# Designing a nanobody against a KTSC domain protein

The target is a bacterial KTSC domain-containing protein, or possibly one domain of it. Its site spans loops, adjoining strands and helices, mixing hydrophobic and charged side chains.

Target sequence: MRRVPVESSVIRDVGYDAAKSVLEIGFRNGGVYRYHLVPARVHRELMAAESPGRYLNQEIKPRFPGQEVE

Starting nanobody: QVQLVESGGGPVEAGGSLRLSCAASGRTSSIELMAWFRQAPGKEREFLSVLDLSTNRTSIADSVKGRFTMSRDPAKITVYLQMNGLKPEDTAVYYCAATRVYRPPGSSRPLFQVDWGQGTQVTVSS

Predicted structure:
Amino acid sequence: MRRVPVESSVIRDVGYDAAKSVLEIGFRNGGVYRYHLVPARVHRELMAAESPGRYLNQEIKPRFPGQEVE
Amino acid sequence: QVQLVESGGGPVEAGGSLRLSCAASGRTSSIELMAWFRQAPGKEREFLSVLDLSTNRTSIADSVKGRFTMSRDPAKITVYLQMNGLKPEDTAVYYCAATRVYRPPGSSRPLFQVDWGQGTQVTVSS
């Protein structure tokens, strides 16, 4: 999955597969996490957030199943 | 609340077929996505397929493409996983999951909740 850089102290890049409803987060510390069952609206809100790292911690991590892929 | 109940699992010979069902009940109008996952012993949960209920489009994981197909019953919120050409490595507990949307009182934004079924065992013998 292709990921695009974002302005964040914790997130390096973000990818989204709309067909599979999968959000992929590359962290600056080197980990990559995949979150499943993520509607496209949530991806758009993450990319528009003033703090993508805060949005991830508050709105994504507690609600969607995630797993490390790297 | 949404309740998800899987069925149709069981033993099957290698090369055989099974059709799994997942019936949703409760506040089913709030469901936006339904999906199938599986988990083999000692392994992480694996994505298999997803259905977007607003578009009726399905997508399937590359690892099972050509063998597994997801579909739905339009009369009920029930989804199916048709599994053909089964192999011993397909042995796992198969889970249904759903993303639903809701609006808490006093909130201007929708929130999301993922619900999981209890799972159904599929065992493929050689």

Numbering runs sequentially along each chain, not by an antibody scheme. The structures are computed rather than measured, as is every judgment of whether a change strengthens, weakens or preserves binding.

The nanobody meets the target's Leu37, Pro39 and Phe64 with its CDR1 and CDR3 loops, and the target's Lys20 with CDR2 and framework residues. Each trial makes replacements in the nanobody and is compared with the reference, the best design so far, initially the starting one.

1. What does T99N/F112Y do in CDR3? It is predicted to be neutral, so the reference stays. Like threonine, Asn99 hydrogen-bonds to the backbone of the target's Leu37, but it packs against that leucine instead of Pro39. Tyr112 keeps phenylalanine's contacts with the target's Pro39, Val42 and Phe64, though not Arg41. The binder's Leu33, Ala35 and Phe37 also lose some packing, apparently at little net cost.

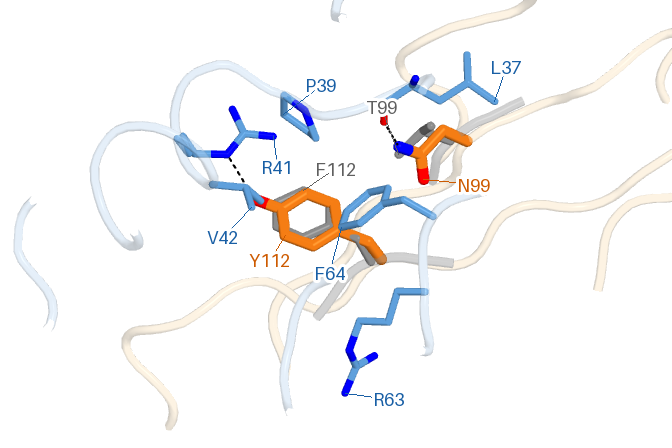
T99N/F112Y near the target's Leu37, Pro39 and Phe64, with old side chains gray, new ones orange and target residues blue. The close-ups each come from a single predicted structure, whose polar contacts are dashed; the text counts only contacts that most of the models share.

2. How does T99V/V114Q fare in CDR3? Predicted binding is much weaker, and the nanobody cannot be placed reliably. Valine lacks the hydroxyl with which Thr99 can bond to the target's backbone. Glutamine brings a polar group where Val114 lies against the target's hydrophobic Leu37, Phe64 and Pro65. Either change could be responsible.

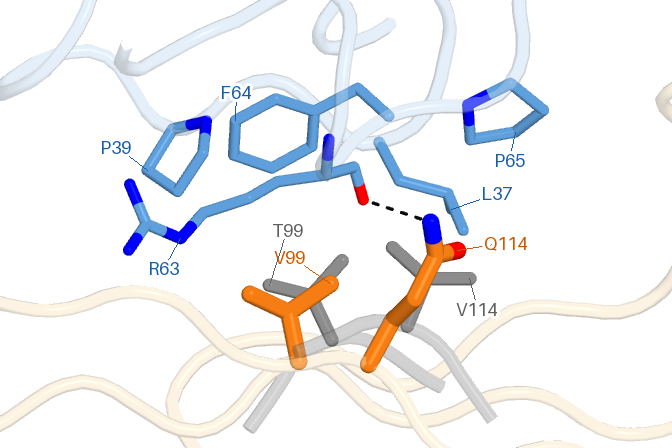
T99V/V114Q beside the target's Leu37, Phe64 and Pro65.

3. What happens with E32L/F112Y? The variant comes out far behind in the prediction, with no dependable binding position. Glu32 in CDR1 forms a salt bridge with the target's Arg41, which leucine cannot do. Since Tyr112 is tolerated in trial 1, suspicion falls on the lost charge.

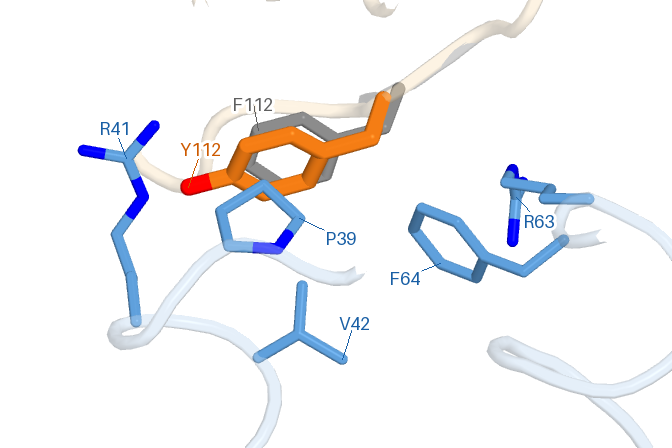
F112Y near the target's Pro39, Arg41 and Phe64, overlaid on the reference pose.

4. What is the effect of L33G/L111K? It is predicted to be strongly deleterious, leaving the complex uncertain. Glycine removes the CDR1 side chain that covers the target's Leu37 and Pro39. Leu111 in CDR3 only grazes the target's Arg63, but a lysine there might be repelled by it.

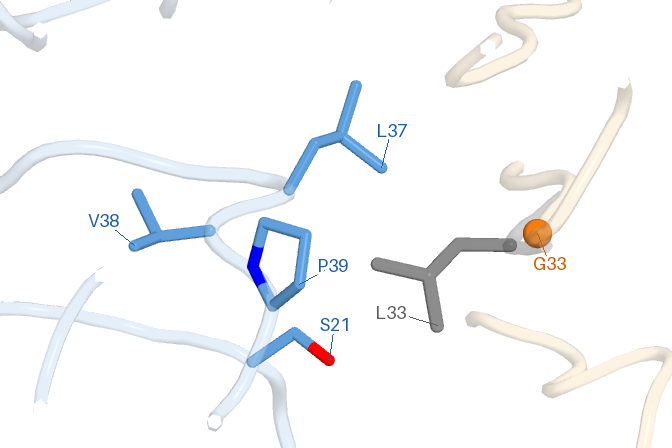
L33G beside the target's Leu37 and Pro39.

5. Where does T99S/F112D leave the design? Predicted binding is about unchanged, and the reference stays. Ser99 preserves the hydrogen bond to the backbone of the target's Leu37. Asp112 gives up most of the ring's packing, retaining the target's Phe64, and forms a salt bridge with Arg41. Meanwhile the binder's Glu32 loses its bridge to that arginine, and Leu33 leaves the target's Pro39. One acid seems able to stand in for another.

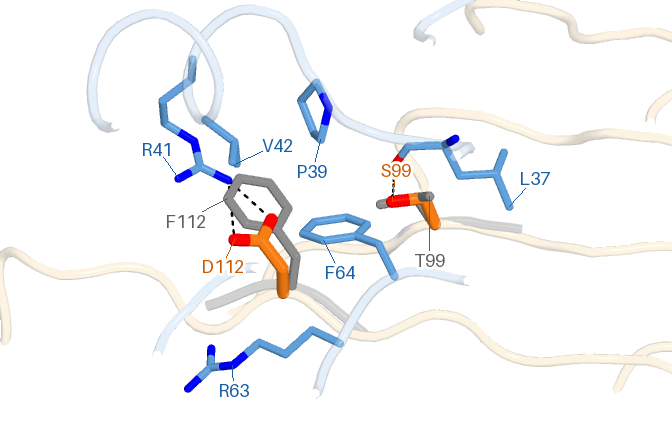
T99S/F112D near the target's Leu37, Arg41 and Phe64.

6. How does CDR2 respond to V50S/S59R? The variant is predicted to bind far worse and has no trustworthy placement. Val50 and Ser59 both rest against the target's Lys20, with Ser59 also touching Ala19. Serine at 50 offers less nonpolar surface for the lysine's hydrocarbon stem, while arginine at 59 may add crowding and charge repulsion.

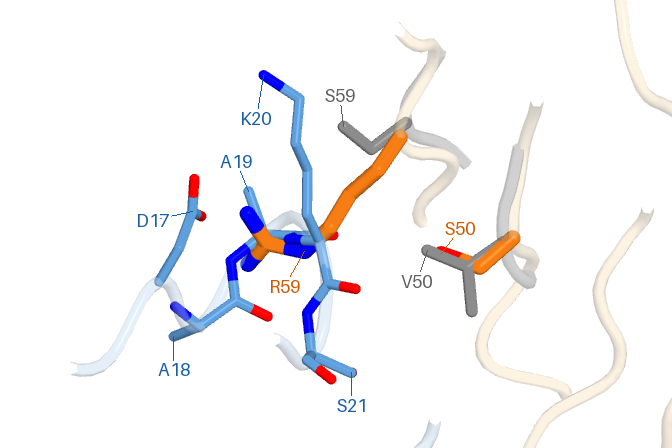
V50S/S59R near the target's Ala19 and Lys20, overlaid on the reference pose.

7. What comes of T99D/F112G? This is a much poorer predicted binder, with no clear bound arrangement. Glycine removes the Phe112 ring without supplying the salt bridge that aspartate makes there. Asp99 puts a charge by the target's Leu37 and Pro39, where the tolerated threonine, asparagine and serine are all uncharged. Both changes plausibly hurt.

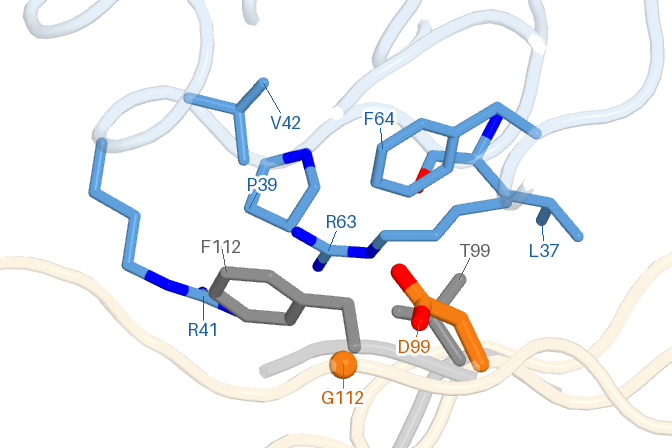
T99D/F112G near the target's Leu37, Pro39 and Phe64.

8. What does L33W/P110W do? Predicted binding is far weaker, and the model finds no convincing complex. Tryptophan may be too large for the place Leu33 occupies against the target's Leu37 and Pro39. Replacing Pro110, which leans on the target's Arg41, could also reshape CDR3.

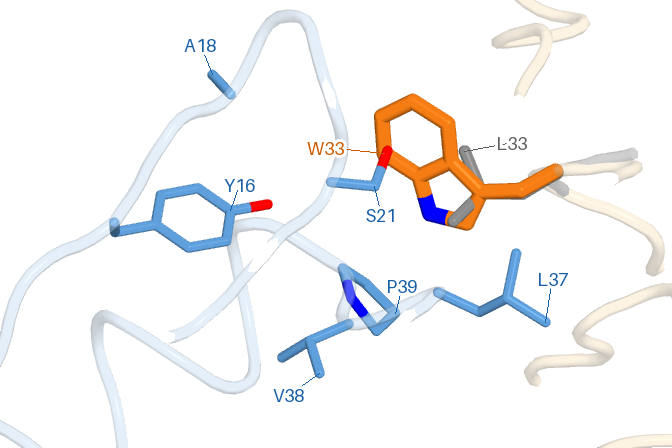
L33W near the target's Ser21, Leu37 and Pro39.

9. How does R109G/F112V compare? It falls well behind in the prediction, although the complex can still be modelled. Gly109 loses arginine's salt bridge to the target's Glu59. Val112 touches the target's Phe64 and makes a backbone hydrogen bond to Arg63, but no longer reaches Pro39, Arg41 or Val42. The binder's Arg45, Phe47 and Val114 lose contacts too, which a new bond from Ser59 to the backbone of the target's Ala19 apparently cannot offset.

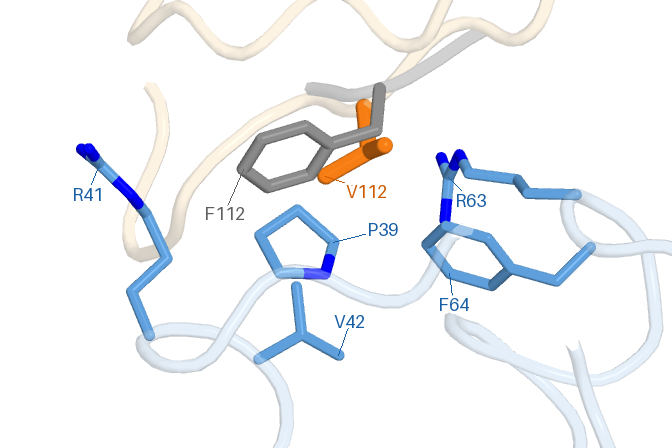
F112V near the target's Val42, Arg63 and Phe64.

10. What follows from V50Y/L111R? The pair is predicted to be highly deleterious, with the nanobody's position unresolved. Tyrosine may crowd the target's Lys20, where the compact Val50 fits. Arginine at 111, like the earlier lysine, brings positive charge near the target's Arg63.

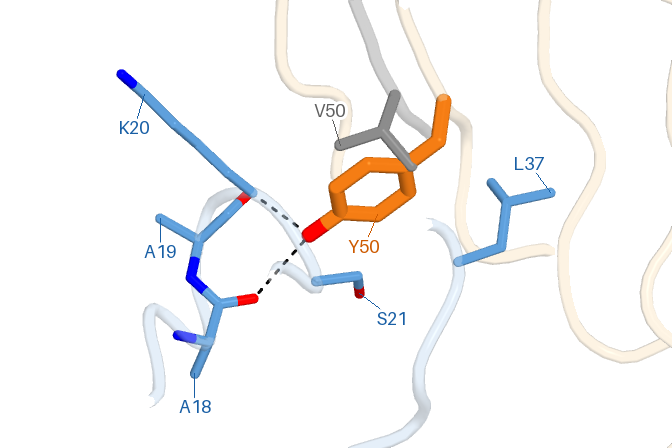
V50Y beside the target's Ala19, Lys20 and Ser21.

11. What happens with L33R/R109Y? The design is predicted to bind much worse, and no reliable complex emerges. Arg33 places a long, charged side chain where leucine meets the target's nonpolar Leu37 and Pro39. Tyr109 cannot reproduce the salt bridge to the target's Glu59, so the causes cannot be separated.

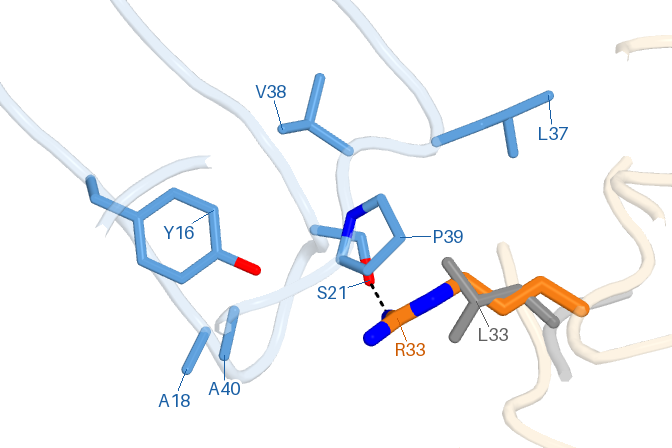
L33R near the target's Leu37, Val38 and Pro39.

12. How does L33Y/A97Y fare? It comes out far behind in the prediction, without a credible placement. Leu33 packs against the target's Leu37, which Ala97 in CDR3 only brushes. Tyrosines at both positions may overfill the space around that leucine.

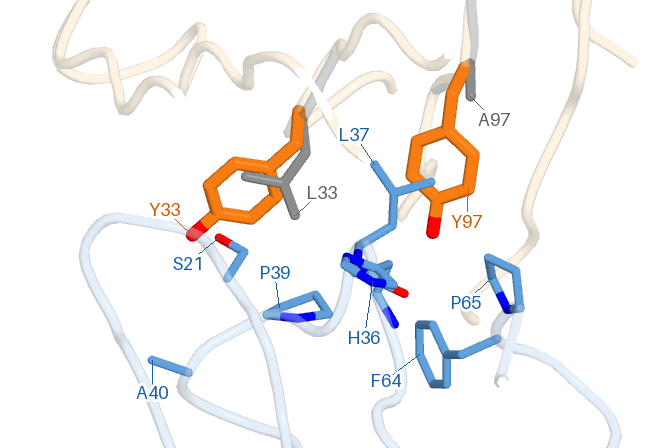
L33Y/A97Y near the target's His36, Leu37 and Pro39, overlaid on the reference pose.

13. What is the effect of L33V/V101P? Predicted binding is much weaker, and the binding position is uncertain. Valine keeps position 33 hydrophobic but may be too short to cover the target's Leu37 and Pro39. Val101 has only slight contact with the target's Arg41, yet proline there could distort the CDR3 backbone.

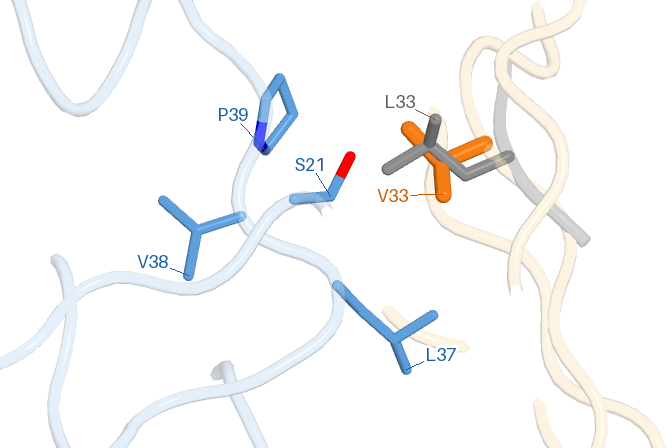
L33V beside the target's Leu37 and Pro39.

14. Where does V50S/F112L leave the design? It is a far poorer predicted binder, with no well-defined complex. As in trial 6, Ser50 probably gives the target's Lys20 less support. Leu112 offers neither a broad ring for the target's Pro39, Val42 and Phe64 nor a charge for Arg41.

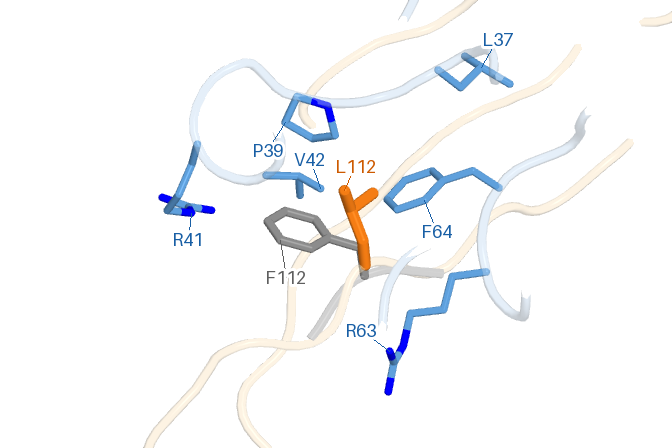
F112L near the target's Pro39, Val42 and Phe64, overlaid on the reference pose.

15. What does P104L/F112Y do in CDR3? Predicted binding is stronger, and this design becomes the reference. Tyr112 retains the ring's packing against the target's Pro39, Val42 and Phe64, and now hydrogen-bonds to Arg41, a bond absent in trial 1. Position 104 has no consistent target contact before or after. The new bond is a plausible explanation, but removing the proline may also help by altering the loop.

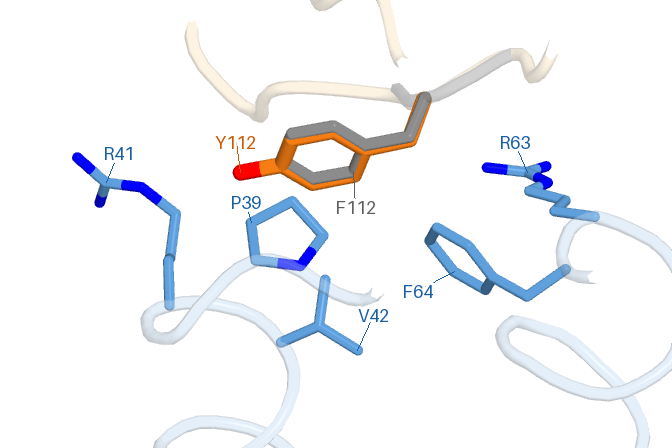
F112Y among the target's Pro39, Arg41, Val42 and Phe64.

16. What comes of S54A/R103Y? It comes out ahead in the prediction and becomes the reference, keeping P104L/F112Y. Neither position 54 in CDR2 nor 103 in CDR3 holds a steady contact with the target, before or after. Tyr112 gains packing against the target's Arg41, which hints at an indirect adjustment, but the contacts do not show which replacement matters.

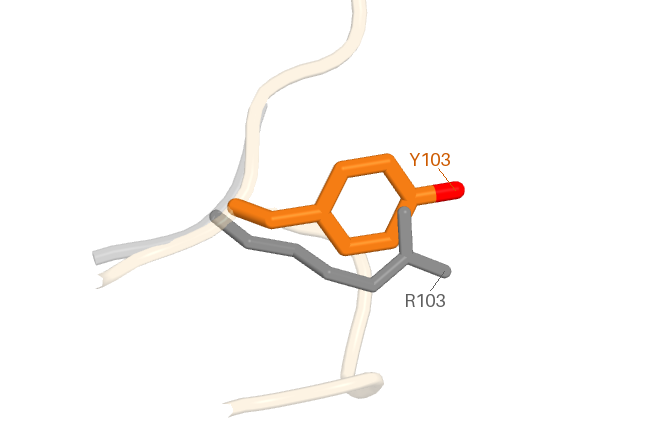
R103Y, with no target residue close enough to be drawn.

17. How does E32L/L53E compare? It is predicted to bind far worse than the new reference and cannot be placed reliably. Leu32 forfeits the salt bridge to the target's Arg41. Leu53 in CDR2 has no regular target contact, so any effect of glutamate there is unexplained.

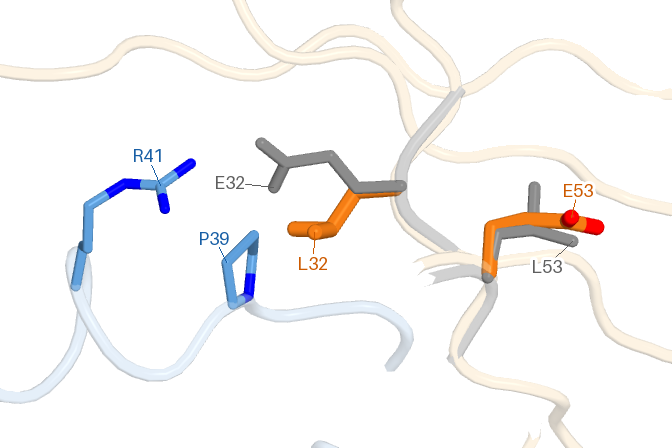
E32L/L53E with the target's Pro39 and Arg41, overlaid on the reference pose.

18. What happens with E32L/S107G? Predicted binding is much weaker, with no dependable complex. Ser107 makes no lasting target contact, although glycine could loosen CDR3. Losing the acid opposite the target's Arg41 is the more direct explanation.

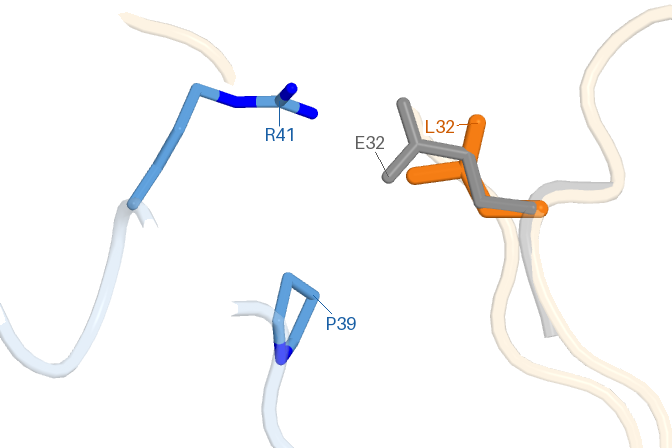
E32L near the target's Pro39 and Arg41, overlaid on the reference pose.

19. What is the effect of E32L/S108T? It is predicted to be strongly deleterious, and the nanobody's position is unresolved. S108T is a conservative CDR3 replacement at a position without steady target contact. E32L is never tested alone, but its poor showing with every partner suggests that the salt bridge to the target's Arg41 matters.

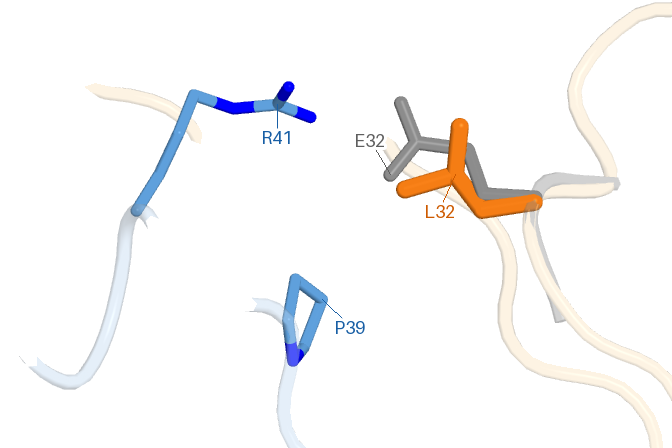
E32L beside the target's Pro39 and Arg41, overlaid on the reference pose.

The best design overall comes from trial 16 and carries S54A/R103Y/P104L/F112Y. It is predicted to bind better than the starting nanobody, and its interface is modelled with confidence.

Final nanobody: QVQLVESGGGPVEAGGSLRLSCAASGRTSSIELMAWFRQAPGKEREFLSVLDLATNRTSIADSVKGRFTMSRDPAKITVYLQMNGLKPEDTAVYYCAATRVYYLPGSSRPLYQVDWGQGTQVTVSS

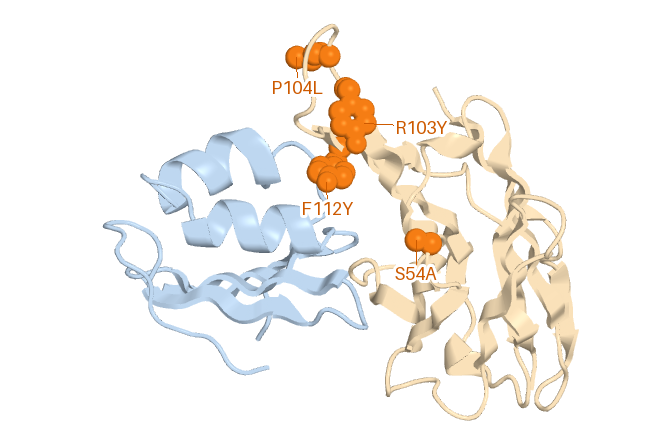
The whole final complex, with the target pale blue, the binder pale orange and side chains that differ from the start as orange spheres.

What does this target want from a binder? The predictions favor close-fitting nonpolar cover for its Leu37, Pro39, Val42, Phe64 and Pro65, supplied mainly by the binder's Leu33, Val114 and an aromatic ring at 112, with support from Ala35, Phe37 and Trp116. They also favor an acidic partner for the target's Arg41, here Glu32. Tyr112 can add a hydrogen bond to that arginine while keeping its packing. Position 99 suits a small, uncharged polar side chain that bonds to the backbone of the target's Leu37, and the compact Val50 and Ser59 suit the target's Lys20.

The predictions argue against removing the acid near the target's Arg41, resizing or charging the binder's Leu33, shrinking or enlarging Val50, placing a positive charge at 111, and using glycine or an aliphatic side chain at 112. Because every trial pairs its replacements, these preferences for single positions remain inferences.